Side-chain swaps in a nanobody modelled against cyanophage Pam3 gp18

The starting design is a 118-residue nanobody that sits against a mostly loop-built surface of its target, the cyanophage baseplate Pam3 plug gp18 domain-containing protein. All structures here are computed, and every statement about binding is a prediction drawn from a modelled interface, not a measurement.

Target sequence: MIYITVPDENDSLSQITINETDYNIRFTYNECYDYWSFGLYNSDEEPVVAMTRIVPNFPLFHFYSGGSLPDGVFGCISDTEKVGREAFNEGTAEFVFIPSDEMDE

Starting nanobody: QVQLVESGGGLVQAGGSLRLSCAASGSISSDAILGWYRQAPGKQRDFLAVIFSNGKKLYADSVKGRFTISRDNAKNTAYLQMNSLKVEDTAVYYCAAMVDYREGDKYWGQGTQVTVSS

Computed backbone of the complex, before any changes:
């Protein structure tokens, strides 16, 4: 399980490395509706995961498409049903990537 | 539009076993992610297990080795086999489905009570 830092910004773009492949991850916070979203971009700045709402207490969600996606799932582990603006800063929520080889068959 | 119906809950002695079923109906695709959660009185809903359409599974550490999730894709039904039950497993058990992760649509069943007595 890989823990991913969510910057303390309403719109951020960070570099992450998954299985020796570099990606850019974008986090946005919607102040009007009080939710976070993430998106993933390859090194050519092409989207590989469209901006997707972060939903807690179902820690795994992903979209399978071609070979461009990292082999695993992203998720949000949360103590609460609501992932508010401060949730990642306070540690009540954690954004994670779970590689496929860490899953049972 | 999607309905989830849990069954198989009840009263069981510690060390016993139960098998829960979750039948999904409505407009649900075979690609849906199915999962099991539980909520004890006065506590938040806890993650237990999920199963993906390709058969990959994830378990919470607290139940790994005791609980087994499975699915029948033809019936869109998930199962939770619970072995070596403990009093602390007493809770309402909920089935959940995520049918479109891009929109964050989660569907919950009504829950089924599991009570483990010593």
């Amino acid at each position: 399980m890989i823990y991913i830092t969510v910057p303390d910004e309403n719109d951020s773009l960070s570099q992450i490395t998954i299985n020796e492949t570099d990606y850019n991850i974008r986090f946005t916070y919607n102040e009007c509706y009080d939710y976070w979203s993430f998106g993933l971009y390859n090194s050519d700045e092409e989207p590989v995961v469209a901006m997707t709402r972060i939903v807690p207490n179902f820690p795994l969600f992903h979209f399978y498409s071609g070979g461009s996606l990292p082999d695993g799932v992203f998720g949000c582990i949360s103590d609460t049903e609501k992932v508010g603006r401060e949730a990642f800063n306070e540690g009540t929520a954690e954004f994670v990537f779970i590689p496929s080889d860490e899953m049972d068959e | 539009q999607v309905q989830l119906v849990e069954s198989g809950g009840g009263l069981v002695q510690a060390g016993g076993s139960l098998r829960l079923s979750c039948a999904a109906s409505g407009s649900i695709s075979s690609d849906a992610i199915l999962g099991w959660y539980r909520q004890a009185p006065g506590k938040q809903r806890d993650f237990l297990a999920v199963i993906f359409s390709n058969g990959k599974k994830l378990y919470a550490d607290s139940v790994k080795g005791r609980f087994t999730i499975s699915r029948d894709n033809a019936k869109n039904t998930a199962y939770l086999q619970m072995n070596s039950l403990k009093v602390e497993d007493t809770a309402v058990y909920y089935c959940a489905a995520m049918v479109d992760y891009r929109e964050g649509d989660k569907y919950w069943g009504q829950g089924t009570q599991v009570t483990v007595s010593s």

Residues are numbered sequentially along each chain, without an antibody numbering scheme. The binder's Ile33, Tyr37, Val50, Ala96, Met98 and Lys106 gather around the target's Phe58, while Tyr101 in CDR3 rests on the target's Phe61 and His62. CDR2 covers the target's Leu60, Val73, Ile98 and Met103 and runs beside its acidic tail, where binder Lys56 and Lys64 form salt bridges with target Glu105 and Asp104, respectively. Each trial changes the running best, initially this design, and is compared with it.

Trial 1. Tyr101→Met replaces the CDR3 ring that lies against the target's Phe61 and His62. The design ranks worse and is set aside. The model cannot place it with confidence, so there are no new contacts to read. In these surroundings, a flexible chain may be a poor substitute for the ring.

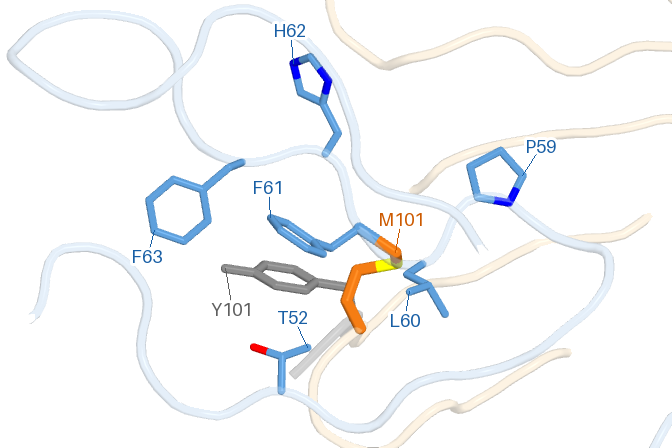
Tyr101→Met near target Phe61 and His62, with the old side chain in gray, the new one in orange and the target's residues in blue. The close-ups each come from a single predicted structure, whose polar contacts are dashed; the text follows the consensus of the predictions, so the two can differ.

Trial 2. Leu58→Ala shortens a CDR2 side chain that nestles among the target's Leu60, Ile98 and Met103. The predicted effect is strongly negative, and no reliable pose emerges. A lone methyl group probably leaves this hydrophobic patch unfilled.

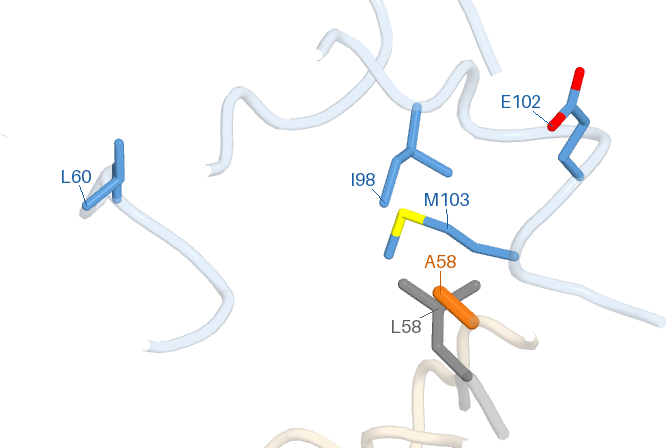
Leu58→Ala beside target Leu60, Ile98 and Met103.

Trial 3. Tyr101→Ile + Lys106→Trp alters two CDR3 residues. The tyrosine touches the target's Phe61 and His62, and the lysine lies along its Val55 and Phe58 while hydrogen-bonding to its Pro56 backbone. The pair comes out behind in the prediction. Its placement is uncertain, and the loss cannot be assigned to either swap.

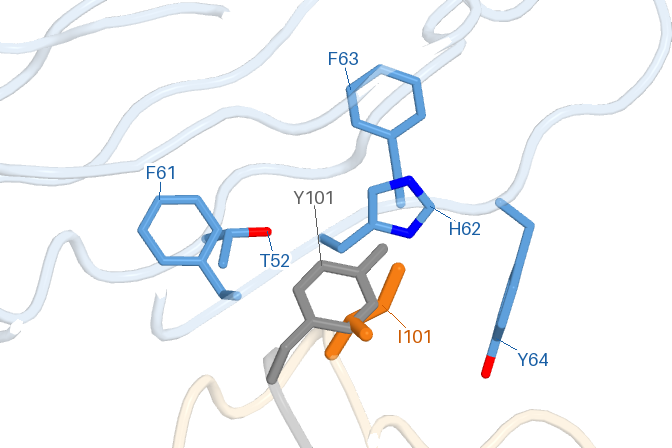
Tyr101→Ile with target Thr52, Phe61, His62 and Phe63.

Trial 4. Leu58→Val puts a shorter branched side chain at the CDR2 position facing the target's Leu60, Ile98 and Met103. The variant ranks far worse, without a trustworthy pose. Since valine is also hydrophobic, the patch seems to need leucine's reach and shape as well as its nonpolar character.

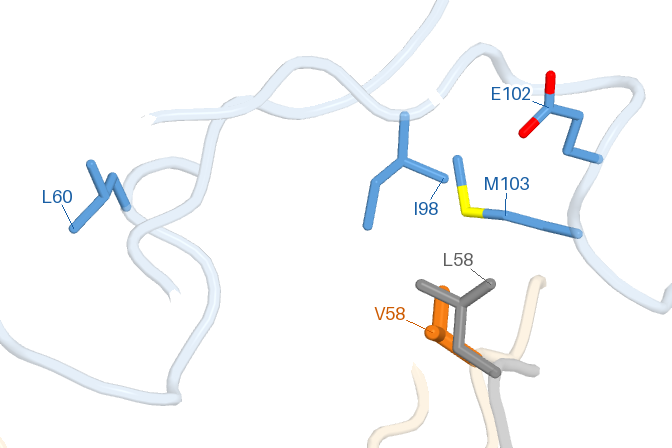
Leu58→Val facing target Leu60, Ile98 and Met103.

Trial 5. Ile33→Thr + Lys106→Ile changes a CDR1 and a CDR3 residue that both touch the target's Phe58; the lysine also meets the target's Val55 and Pro56 backbone. The pair is predicted to stabilize the complex and becomes the running best. Both new residues stay on Phe58, although the hydrogen bond to Pro56 is gone. Binder Arg102 gains a backbone-to-backbone hydrogen bond with target Arg53, and binder Phe52 reaches target Pro59. Meanwhile, binder Phe47 leaves Pro59 and binder Tyr37 loses its bond to the Phe58 backbone. An uncharged side chain beside Phe58 may help, as may the resettled CDR3, but neither swap is tested alone.

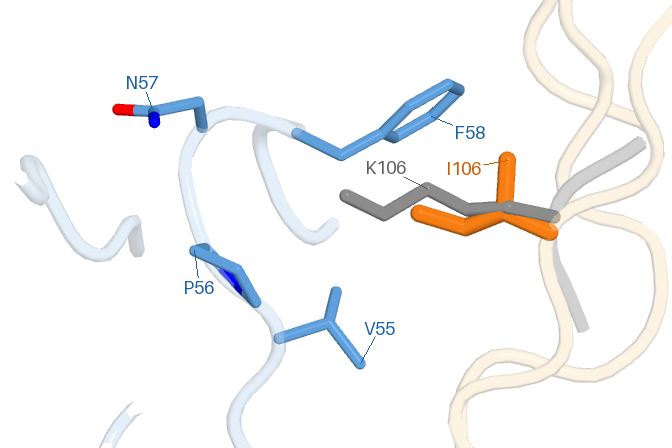
Lys106→Ile alongside target Val55, Pro56, Asn57 and Phe58.

Trial 6. Ser53→Gly + Tyr101→Met combines a CDR2 position that has no steady target contact with the CDR3 tyrosine, which now only grazes the target's Thr52, Arg53, Phe61 and Phe63. The predicted effect is negative. The methionine settles on target Leu60 and Phe61, and the glycine makes no lasting contact. Two polar links disappear: the salt bridge from binder Lys64 to target Asp104, and the backbone bond from binder Arg102 to target Arg53. These losses may outweigh the new packing, though which swap causes them is unclear.

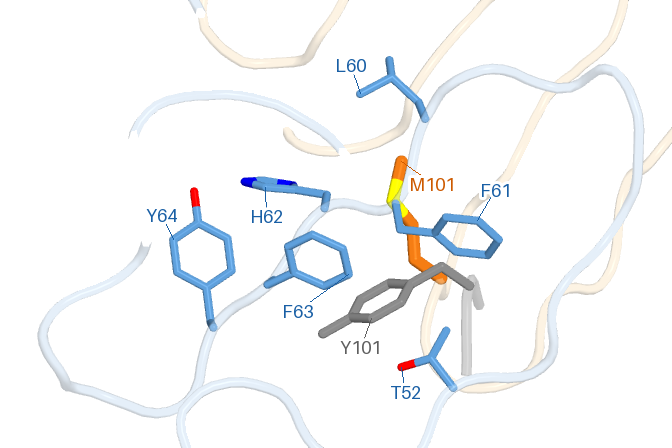
Tyr101→Met among target Thr52, Leu60, Phe61 and His62.

Trial 7. Lys56→Glu + Lys57→Asn removes two positive charges from CDR2. Lys56 rests on the target's Met103, while Lys57 lies against the target's Asp104 and Glu105 and pairs its backbone with that of Asp104. The design comes out far behind in the prediction and cannot be positioned reliably. A plausible cause is that the acidic tail loses two complementary neighbours and gains a repulsive one.

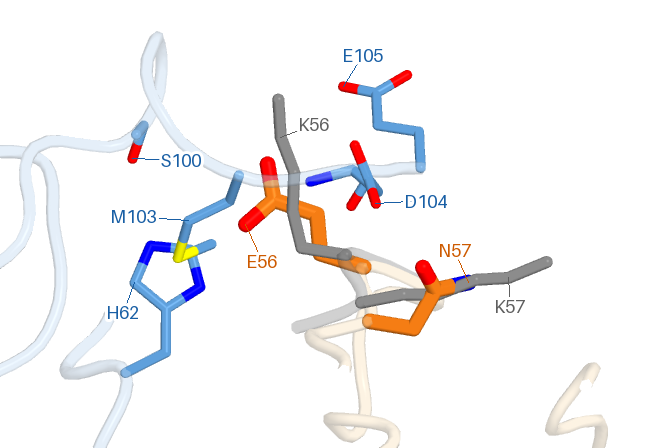
Lys56→Glu + Lys57→Asn next to target Met103, Asp104 and Glu105.

Trial 8. Lys56→Tyr + Arg102→Trp introduces two aromatic rings. The CDR2 lysine touches the target's Met103, and the CDR3 arginine touches its Ala50 and makes the backbone bond with its Arg53. Together the swaps are predicted to destabilize the complex greatly, and the pose is unresolved. Losing Lys56 is common to this trial and the previous one, which suggests that its charge matters, but the bulky tryptophan could also be responsible.

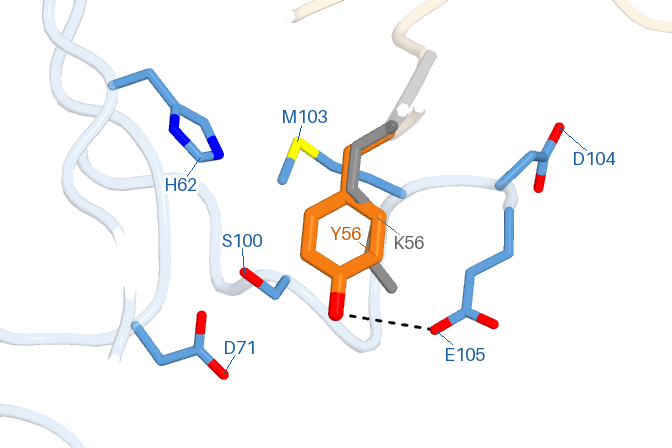
Lys56→Tyr near target Met103, Asp104 and Glu105.

Trial 9. Arg102→Tyr + Asp105→Leu replaces two charged CDR3 residues, the first engaged with the target's Ala50 and Arg53 and the second without a steady partner. This design ranks better, and both swaps are carried forward. Tyr102 keeps the Ala50 contact and the backbone bond, Leu105 makes no persistent contact, and binder Tyr37 regains packing against target Asn57. Removing a positive charge near the target's Arg53 may be favourable, but such similar contacts do not establish the cause.

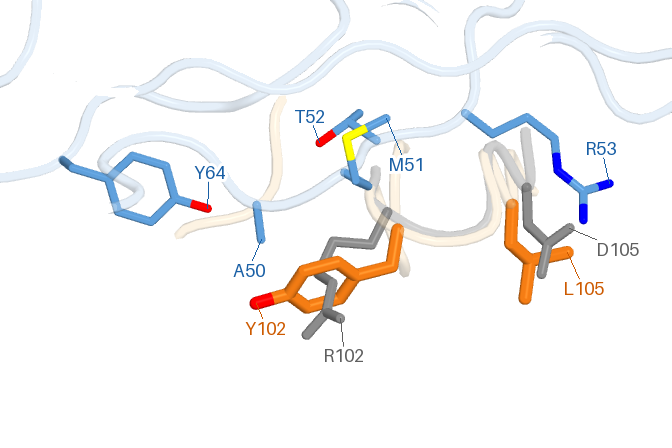
Arg102→Tyr + Asp105→Leu with target Ala50, Met51, Thr52 and Arg53.

Trial 10. Leu58→Ala is applied to the new running best, in which the leucine lies on the target's Ile98 and Met103. The variant ranks far worse, with no dependable pose. The changes in CDR1 and CDR3 apparently do not make up for a gap at this CDR2 contact.

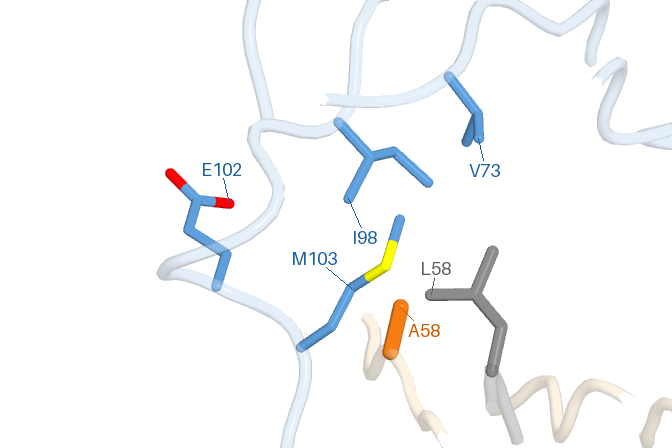
Leu58→Ala opposite target Val73, Ile98 and Met103.

Trial 11. Tyr101→Leu + Gly104→Pro changes two points in CDR3. The tyrosine now covers the target's Leu60, Phe61 and His62 and makes its own backbone bond with target Arg53, while the glycine just brushes Arg53 and Val55. The predicted effect is large and negative. Proline packs against both of the glycine's neighbours and forms a backbone hydrogen bond to Arg53. However, leucine retains only Phe61, and binder Glu103 loses a salt bridge that it makes with Arg53 in the running best. The rigid proline may reshape the loop, or the leucine may fit poorly.

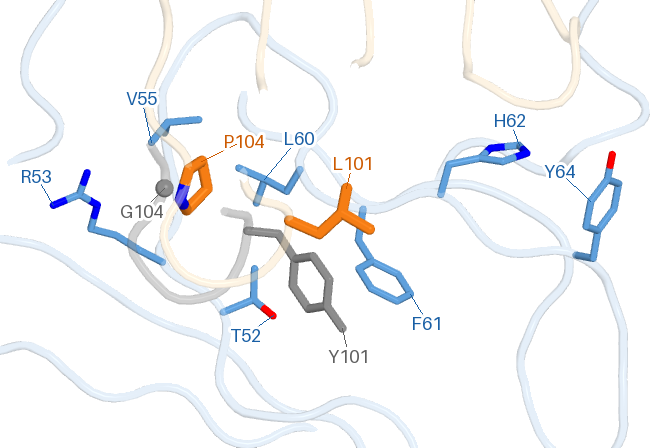
Tyr101→Leu + Gly104→Pro around target Arg53, Val55, Phe61 and His62.

Trial 12. Tyr101→His + Gly104→Asp places polar residues at the same two positions, replacing the tyrosine on the target's Arg53, Leu60, Phe61 and His62 and the glycine skimming its Arg53 and Val55. The pair comes out well behind in the prediction. The new aspartate forms a salt bridge with target Arg53, and binder Met98 reaches target Leu60. Yet the histidine has no steady contact, and both binder Tyr102's backbone bond and binder Glu103's salt bridge to Arg53 are lost. One new charge pair seems a poor exchange for the loop's existing hold.

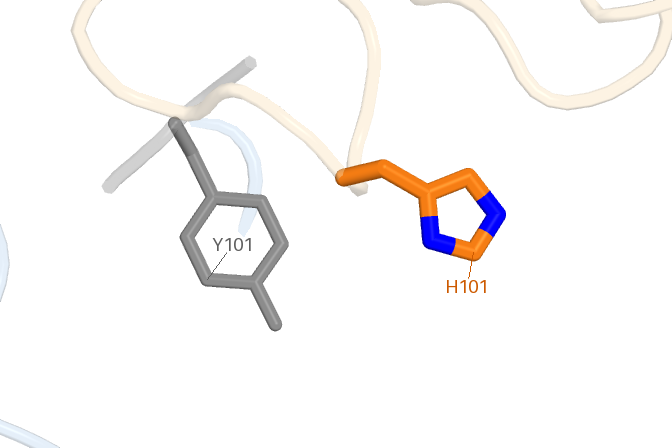
Tyr101→His, with the old binder laid onto the new pose and no target residue close enough to be drawn.

Trial 13. Lys57→Thr + Tyr102→Leu changes the CDR2 lysine beside the target's Asp104 and Glu105 and the CDR3 tyrosine at its Ala50 and Arg53. The result ranks worse. Both positions keep their backbone bonds, and leucine still touches Ala50. Threonine adds a hydrogen bond to the Asp104 backbone but lacks the lysine's packing along the tail, and binder Tyr37 no longer packs on target Asn57. Reduced packing and the missing positive charge are possible reasons.

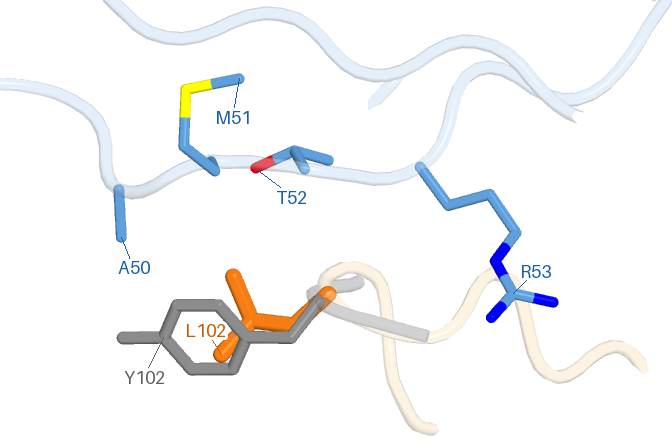
Tyr102→Leu beside target Ala50, Thr52 and Arg53.

Trial 14. Tyr101→Met is made alone on the running best, where the tyrosine contacts the target's Leu60, Phe61 and His62 and bonds to its Arg53 backbone. The design comes out far ahead in the prediction, and the swap is kept. Methionine preserves the backbone bond and the contacts with Phe61 and His62, and exchanges Leu60 for the target's Thr52. Binder Tyr102 now also reaches Thr52 and His62, and binder Asp31 meets target Phe63. The slimmer, flexible chain probably lets the neighbouring residues close in. This swap ranks worse in trial 1 and, with a partner, in trial 6, so its benefit appears to depend on the surrounding residues, perhaps Tyr102 in particular.

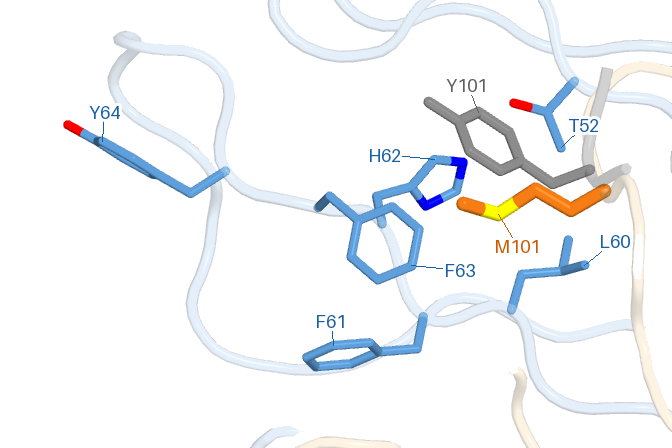
Tyr101→Met with target Thr52, Phe61, His62 and Phe63.

Trial 15. Asn54→Trp enlarges a CDR2 residue that touches the target's Phe61. The swap is predicted to destabilize the complex substantially. Tryptophan keeps Phe61 and adds the target's Val73, and binder Thr33 also reaches Phe61, but binder Met101 loses its backbone bond with target Arg53. The large ring may shift the interface enough to unseat CDR3, despite the added packing.

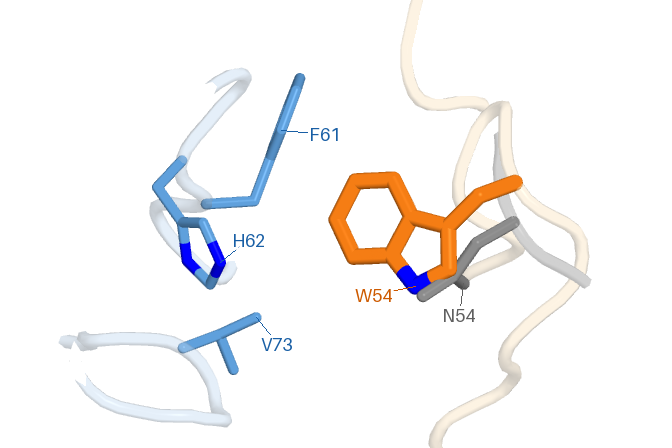
Asn54→Trp near target Phe61, His62 and Val73.

Trial 16. Ser53→Asn + Leu58→Asp alters two CDR2 residues: a serine in faint contact with the target's Phe61 and Phe63, and the leucine set against its Pro59, Ile98 and Met103. The design ranks far worse, and the model finds no convincing placement. A charge in that hydrophobic patch is the likelier cause, given the other swaps of Leu58, although the asparagine may contribute.

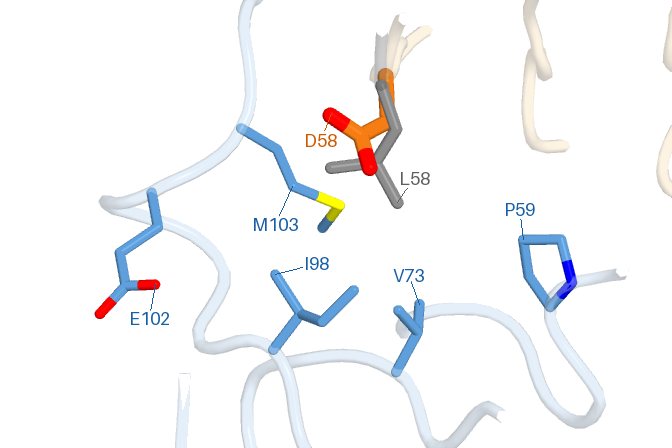
Leu58→Asp amid target Pro59, Val73, Ile98 and Met103.

The best design overall is that of trial 14, carrying Ile33→Thr + Tyr101→Met + Arg102→Tyr + Asp105→Leu + Lys106→Ile. It ranks far better than the starting design, and its interface is predicted with confidence.

Final nanobody: QVQLVESGGGLVQAGGSLRLSCAASGSISSDATLGWYRQAPGKQRDFLAVIFSNGKKLYADSVKGRFTISRDNAKNTAYLQMNSLKVEDTAVYYCAAMVDMYEGLIYWGQGTQVTVSS

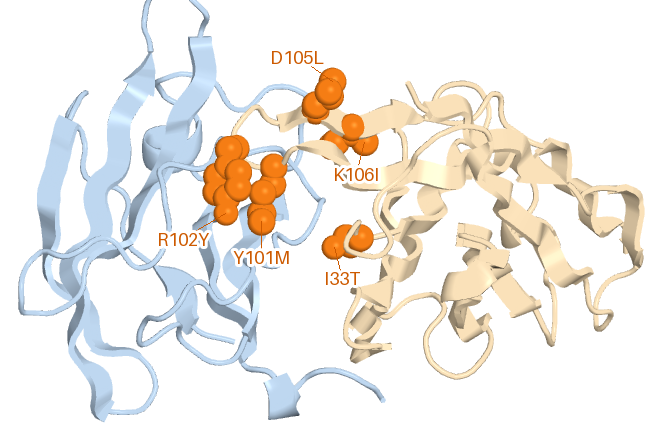
The whole final complex, with the target in pale blue, the binder in pale orange and the side chains that differ from the start as orange spheres.

The predictions favour a binder that covers this target's hydrophobic residues while keeping polar links on either side. The clearest preference is for leucine at binder position 58, against target Pro59, Ile98 and Met103, with binder Phe52 covering the adjoining surface. The target's Phe58 is best surrounded by uncharged side chains, here Thr33, Tyr37, Met98 and Ile106. Its acidic tail appears to suit the binder's lysines at 56, 57 and 64, although none is tested alone. In CDR3, the predictions favour methionine at 101 when tyrosine is at 102 and the other retained swaps are present. Both residues pack on target Thr52 and His62 and bond to the Arg53 backbone, while binder Glu103 supplies a salt bridge to Arg53.

The changes to avoid, on these predictions, are smaller or charged residues at binder position 58, tryptophan at 54 and, less certainly, loss of the CDR2 lysines or replacement of Gly104. Added contacts do not pay off in any trial where they come at the cost of CDR3's backbone bonds to the target's Arg53.